Client: The target is a DUF1653 domain-containing protein from Megasphaera: MKHYNEYVDQRGWRYQAISMIGGEPYAICYQKKPGGGWHRMKQLMVRTTLAEAQQDLDEYAANKGWTGID

The starting antibody Fv is: VH: EVQLLESGGGLVQPGGSLRLSCAASGFTIIDYLMSWVRQAPGKGLEWVSSIIGINAFTYYADSVKGRFTISRDNSKNTLYLQMNSLRAEDTAVYYCARFEDDYDDDGDEEDVWGQGTTVTVSS VL: QAVLTQPASLSASPGASASLTCTLRSGISVGFITIYWYQQKPGSPPQYLLRYFSDSFKQQGSGVPSRFSGSKDASANAGILLISGLQSEDEADYYCMILYKNRAVFGGGTKLTVL

The predicted pose of the binder on its target:
Amino acid sequence: MKHYNEYVDQRGWRYQAISMIGGEPYAICYQKKPGGGWHRMKQLMVRTTLAEAQQDLDEYAANKGWTGID
Amino acid sequence: EVQLLESGGGLVQPGGSLRLSCAASGFTIIDYLMSWVRQAPGKGLEWVSSIIGINAFTYYADSVKGRFTISRDNSKNTLYLQMNSLRAEDTAVYYCARFEDDYDDDGDEEDVWGQGTTVTVSS
Amino acid sequence: QAVLTQPASLSASPGASASLTCTLRSGISVGFITIYWYQQKPGSPPQYLLRYFSDSFKQQGSGVPSRFSGSKDASANAGILLISGLQSEDEADYYCMILYKNRAVFGGGTKLTVL
Repeated sequence: MKHYNEYVDQRGWRYQAISMIGGEPYAICYQKKPGGGWHRMKQLMVRTTLAEAQQDLDEYAANKGWTGID
Repeated sequence: EVQLLESGGGLVQPGGSLRLSCAASGFTIIDYLMSWVRQAPGKGLEWVSSIIGINAFTYYADSVKGRFTISRDNSKNTLYLQMNSLRAEDTAVYYCARFEDDYDDDGDEEDVWGQGTTVTVSS
Repeated sequence: QAVLTQPASLSASPGASASLTCTLRSGISVGFITIYWYQQKPGSPPQYLLRYFSDSFKQQGSGVPSRFSGSKDASANAGILLISGLQSEDEADYYCMILYKNRAVFGGGTKLTVL
């Protein structure tokens, strides 16, 4: 299955797994506009590894049909 | 006082056309996932079509694809369903709906349904 | 295979609880999708009850009594609508729905009979 660093929803919002303090832990966050602030996507749990956070985001994005961005 | 009001239903012969309208008030339809859902007499709910986003991405149930066209007029805050090549099985109450997703921190808003407009396709 | 499966009917006594299930097909994990619930009485449009993703991310429709609640059973891959303290007015059809790959997918509905 193809992995993406970022997803974009139909509104143009961007979603990424982001390090909360320059390392662990990792949260899924979204940005409503380019250059805007990042908000935590609270539906998905904070993870200790980037791989776990990315896997959660990949599964959620697949259910929603979001567009993957390399 | 969010409201959706459907109109344009009626009696039409097989092969005919109708255009349904859904006037929205209390919110701006361009910002939301707007959908048509139908219910044939005595049957369950069946999703028909949706439109979302500033680029107007559209999606259709297989049963209506190629015959129905969803659109909106953002200046009138109105959703449309153009129904062509109508068949008896398209007979249903047609509802306009706004479905809310829970991935937005600001999304405390609830789903909204209209009262429905009836389409009858018979000879 | 249907995307969402609901039992066709369910009966329960006044004052009891009813647990209405909405089972997702294999390949869609209930843990990563919001389950929406609607009530419909004869001759009326569907009415939004609630949506449930998790205890931290859920929403109750305005005017919907707190005796209606959502949950999930991960082992059964199902969303659950719990109605406690059943009243005769709760007799209705209940639909679940998911927003899946830009489509609204409905279950077949459960007819709840009280008494």

Consultant: All structures and effects on binding discussed here are computed predictions, not measurements.

Client: Numbering sequentially along each chain, with HC and LC marking the binder's heavy and light chains, does the binder bind the target better with HC I52->F and LC N102->Q?

Consultant: Yes, it is predicted to bind better. HC I52 rests against target Q10, and the larger phenylalanine reaches R11 as well. LC Q102 gives up asparagine's hydrogen bond to target Q10 but still touches it, and bonds to the backbone of K64. HC Y59 picks up a hydrogen bond to target Q10. Either substitution could be responsible, and both carry forward in the parent, the design that subsequent substitutions are made on.

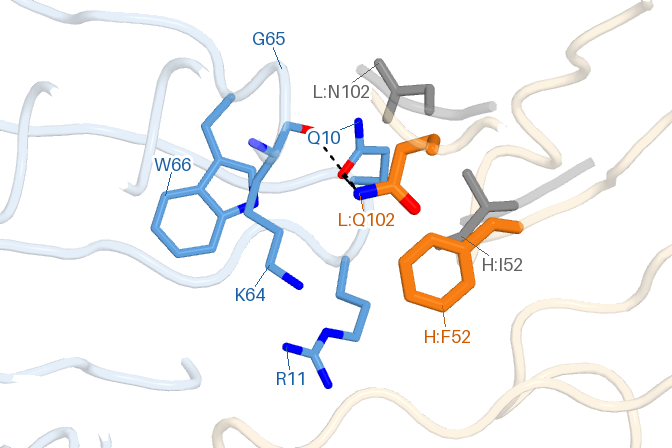
LC N102->Q and HC I52->F, old side chains gray and new ones orange, with target Q10, R11 and K64 in blue. These views use one predicted model apiece and draw its polar contacts as dashes; the text follows the consensus of the predictions, so the two can differ.

Client: Does the HC F57->V candidate lose affinity for the target?

Consultant: No, predicted affinity is preserved. The smaller valine no longer reaches target Q10, and hydrogen bonds from HC Y59 to target Q10 and HC Y103 to target R11 also disappear. This CDR-H2 ring seems dispensable, but with nothing gained, the parent stays.

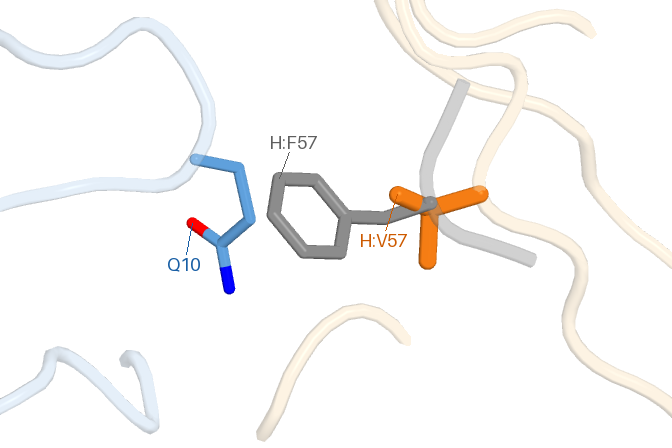
HC F57->V beside target Q10.

Client: Would swapping the parent for the candidate with HC D102->E, HC D105->E and LC Q102->N improve our hit?

Consultant: No, it's predicted to be a lateral change. HC E102 keeps the backbone hydrogen bond to target Q43, while HC E105 trades a salt bridge with target K42 for a backbone bond to Y30. LC N102 bonds to target Q10 again instead of K64. The charges are unchanged and the exchanges appear to balance, so none is kept.

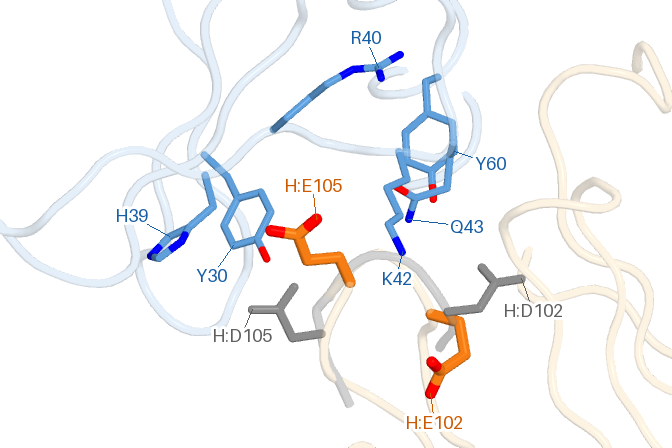
HC D105->E and HC D102->E near target Y30, K42 and Q43.

Client: Is binding better with HC D104->Y and LC Y100->G?

Consultant: No, predicted binding is far worse. HC Y104 lies against target W13, as the aspartate does, while LC G100 only grazes N63, where tyrosine packs. Nearby, LC K101 loses its bond to the target's A62 backbone, and CDR-L3 forms new backbone bonds to K64. Glycine may loosen that loop, or tyrosine may be too bulky at HC 104, but this pair cannot separate the two.

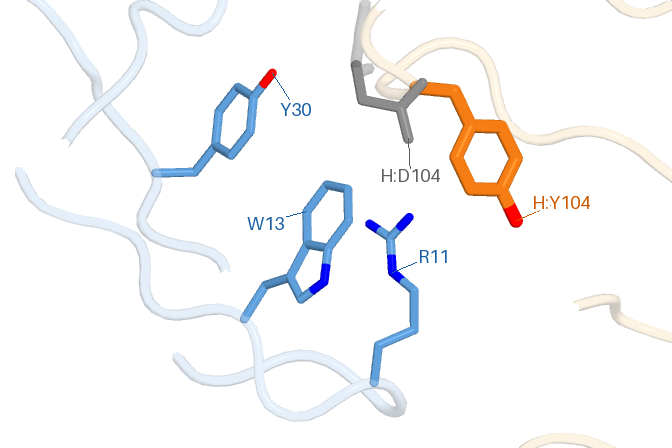
HC D104->Y with target R11, W13 and Y30.

Client: Does the candidate with HC F57->S and HC Y103->L lose affinity?

Consultant: No, modelled affinity holds. HC S57 lets go of target Q10. HC Y103 hydrogen-bonds to target R11 and nestles against R11, Y15 and W66, whereas leucine merely brushes Q43 and Y60. The contacts don't explain why these losses cost so little. The parent is unchanged.

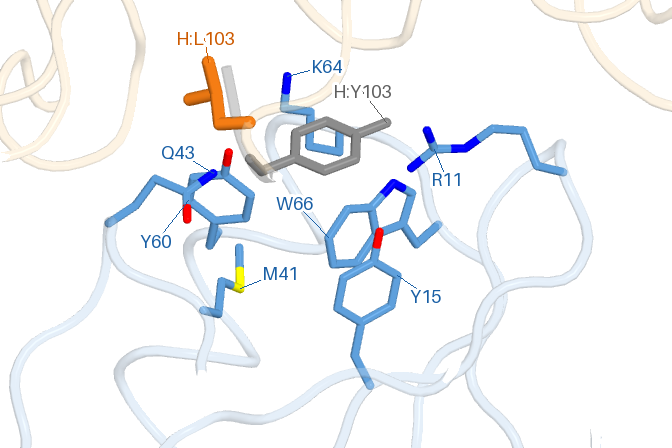
HC Y103->L among target R11, Y15, Q43, Y60 and W66.

Client: Would moving to HC F52->D, HC D102->L and LC I28->Q improve our hit?

Consultant: No, the prediction is a severe setback. In the parent, HC F52 covers target Q10 and R11, HC D102 bonds through its backbone to target Q43, and LC I28 skims target N63. The candidate cannot be placed reliably on the target, so there are no new contacts to compare. Losing the ring at HC 52 is one plausible cause.

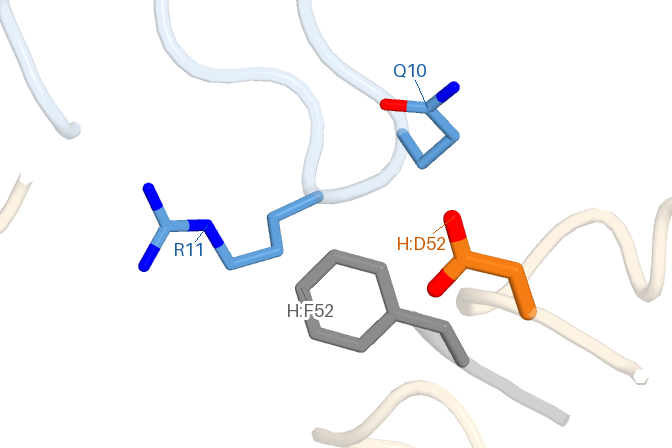
HC F52->D next to target Q10 and R11.

Client: Does the binder bind better with LC G31->R?

Consultant: Yes, it is expected to bind better, and this becomes the parent. Glycine at this CDR-L1 position makes no lasting contact, while arginine forms salt bridges with D56 and E59 on a target helix. Neighboring LC F32 also gains packing against target Y60. The arginine comes close to the target's positively charged R47, but pairing with the acidic patch apparently outweighs that repulsion.

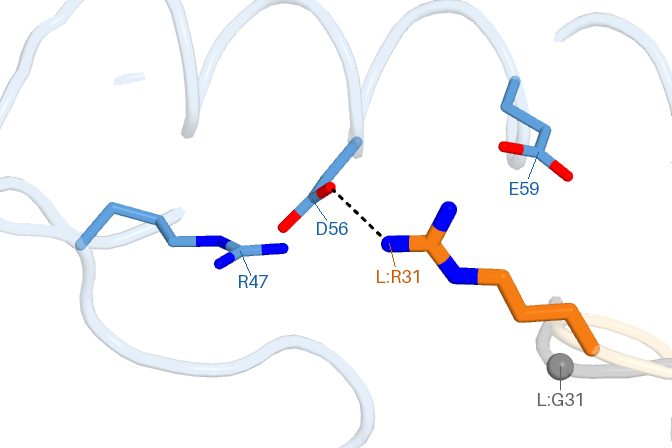
LC G31->R with target R47, D56 and E59.

Client: Does the candidate with HC Y103->D and LC Q102->G lose affinity?

Consultant: Yes, affinity is predicted to drop, so the parent stays. HC D103 forms a salt bridge with target K64 and a hydrogen bond to Y60, but gives up tyrosine's contacts with R11 and Y15. LC G102 loses glutamine's hold on target Q10 and the K64 backbone, and HC I54 loses a backbone bond to target Q10. The cost could come from either substitution.

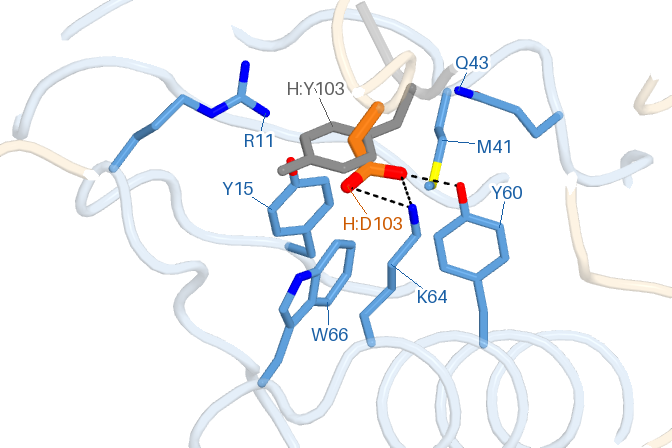
HC Y103->D among target R11, Y15, Y60, K64 and W66.

Client: Would replacing the parent with the HC D102->F, HC Y103->D and HC D104->G candidate improve our hit?

Consultant: Yes, a large predicted improvement, and all three carry forward. HC F102 lies against target Q43, and its backbone bonds to Y60 instead of Q43. HC D103 again pairs with target K64 and bonds to Y60, now adding a backbone bond to R11. HC G104 replaces a loosely touching aspartate and makes a backbone bond to target Q43. Further along CDR-H3, HC D105 and HC D106 gain salt bridges with target K32 and R11 respectively, although LC F32 loses its backbone bond to target N63.

Glycine's flexibility may let the loop turn its acids toward these basic residues, though no substitution is isolated. HC Y103->D appears in both a loss and a gain, so the accompanying substitutions evidently matter.

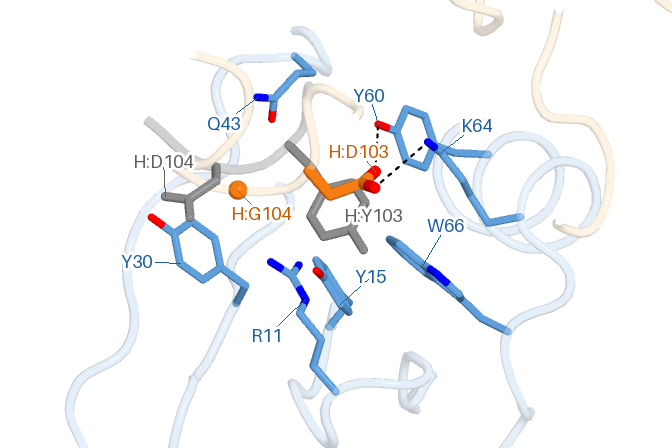
HC Y103->D and HC D104->G with target R11, Q43, Y60 and K64.

Client: Is the target bound better with LC I33->R and LC K101->D?

Consultant: No, computed binding is far worse. In the parent, LC I33 sits against target N63, and LC K101 bonds to the backbone of target A62 and N63. No dependable complex emerges for the candidate. Exposed carbonyls at a helix end generally suit lysine better than aspartate, and arginine may crowd LC 33, but both explanations are inferences.

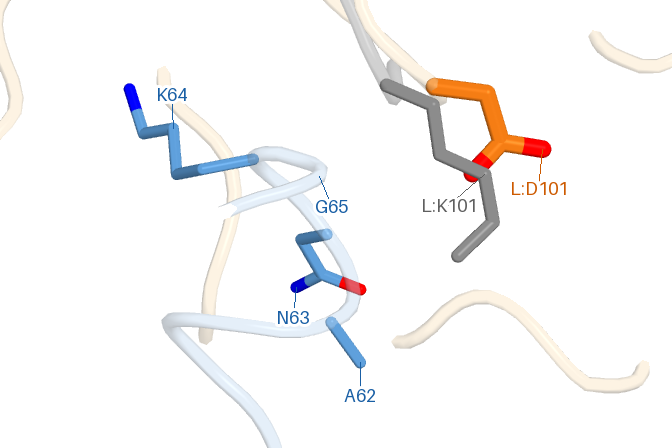
LC K101->D laid onto the parent's pose, near target A62, N63, K64 and G65.

Client: Does the HC Y59->P candidate lose affinity?

Consultant: No, affinity is expected to be preserved. Proline cannot supply tyrosine's hydrogen bond to target Q10, and HC F57 slips off that residue too. LC Q102 shifts its bond from the target's K64 backbone to that of G65. The tyrosine's bond therefore looks optional, though the parent retains it.

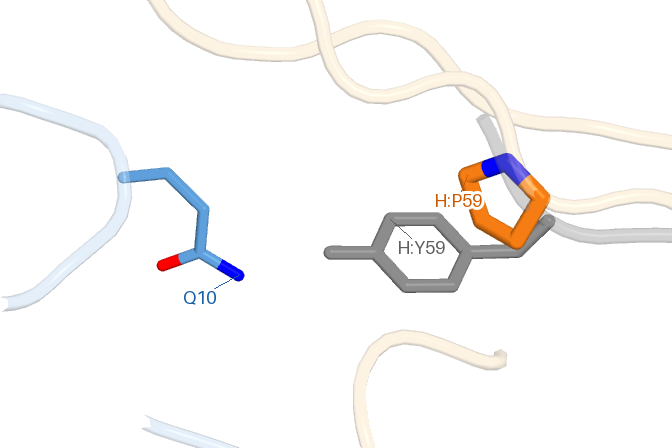
HC Y59->P beside target Q10.

Client: Would adopting LC F57->T and LC Y100->Q improve our hit?

Consultant: No, it's a sideways move in the predictions, and neither is kept. LC T57 still meets target Q43 but loses K42, and LC Q100 has only a glancing contact with target N63. New contacts, such as LC K101 against target G65, may compensate. Neither ring seems essential, so the earlier loss involving LC Y100->G probably reflects more than a missing ring.

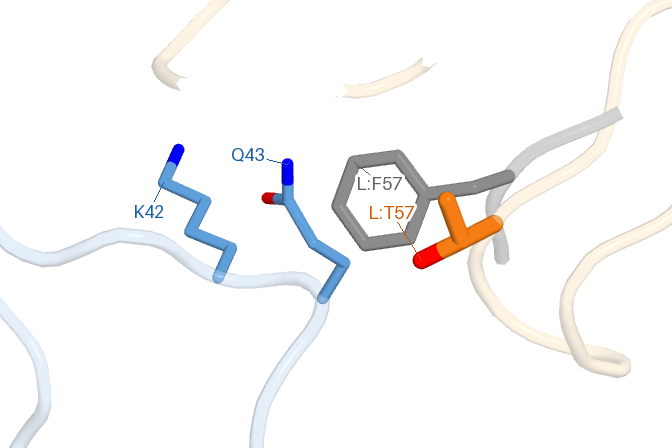
LC F57->T by target K42 and Q43.

Client: Does the binder do better with HC F102->L, HC G104->K and HC D105->I?

Consultant: No, it is predicted to bind far worse. HC L102 makes a backbone bond to target Q43 rather than Y60. HC K104 loses glycine's bond to target Q43 and brings a positive charge near R11. HC I105 gives up the salt bridge with target K32 and the backbone bond to Y30, and HC D106 loses its pairing with target R11. Together, this suggests the basic surface prefers an acidic, flexible loop.

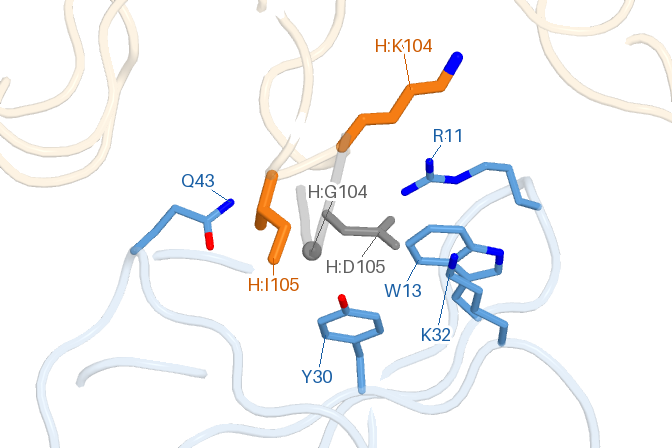
HC D105->I and HC G104->K with target R11, Y30, K32 and Q43.

Client: Is affinity lost with HC D103->P and LC Q102->N?

Consultant: Yes, modelled affinity is lost. HC P103 fits against target Y15, M41, Y60 and W66, but lacks aspartate's polar links to R11, Y60 and K64. The backbone bonds from HC F102 and HC G104 vanish, as does the HC D106 salt bridge. LC N102 again bonds to target Q10 instead of K64. That reversion is tolerated in an earlier combination, which makes the rigid proline the likelier cause without proving it.

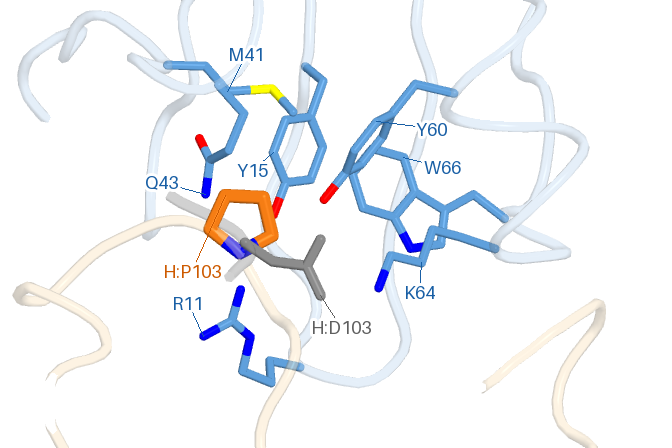
HC D103->P among target Y15, M41, Y60, K64 and W66.

Client: Would swapping the parent for the HC F52->T candidate improve our hit?

Consultant: No, it's a predicted setback. Phenylalanine spans target Q10 and R11, while threonine scarcely reaches Q10. HC F57, HC Y59 and LC Q102 all lose their contacts with target Q10 too. This lone substitution suggests the large ring both packs against the target loop and steadies its neighbors there.

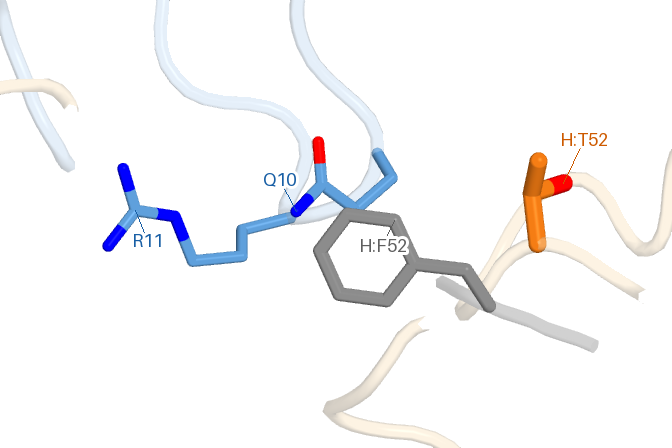
HC F52->T next to target Q10 and R11.

Client: Which design comes out best overall?

Consultant: The one carrying HC I52->F, HC D102->F, HC Y103->D, HC D104->G, LC G31->R and LC N102->Q. It is predicted to bind far better than the start, with a confidently modelled interface: VH: EVQLLESGGGLVQPGGSLRLSCAASGFTIIDYLMSWVRQAPGKGLEWVSSIFGINAFTYYADSVKGRFTISRDNSKNTLYLQMNSLRAEDTAVYYCARFEDFDGDDGDEEDVWGQGTTVTVSS VL: QAVLTQPASLSASPGASASLTCTLRSGISVRFITIYWYQQKPGSPPQYLLRYFSDSFKQQGSGVPSRFSGSKDASANAGILLISGLQSEDEADYYCMILYKQRAVFGGGTKLTVL

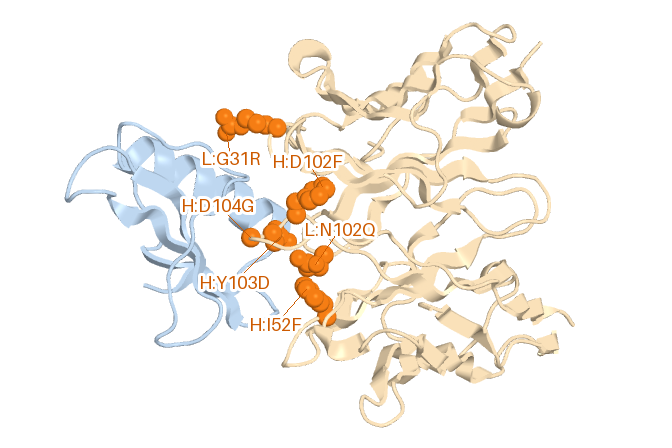
The whole final complex, target pale blue and binder pale orange, with side chains that differ from the start as orange spheres.

Client: What does this target want from a binder?

Consultant: The predictions favor matching its charged patches. On one side, aspartates at HC 101 and HC 103 meet target K64, HC D105 meets target K32, and HC D106 meets target R11, in a loop that does best with HC F102 and HC G104 together. On the other, arginine at LC 31 reaches the acidic helix around target E59, with aromatic LC F32 packed alongside.

They also favor a large aromatic at HC 52 over target Q10 and R11, and retaining LC I33, LC K101 and LC Q102 around the target's helix end at A62 to K64. HC 57, HC 59 and LC 57 look more forgiving. Avoid small polar residues at HC 52. On the less certain evidence of combined substitutions, also avoid proline at HC 103, bulky residues at HC 104, removing the acid at HC 105, glycine at LC 100 or LC 102, and arginine at LC 33 with aspartate at LC 101.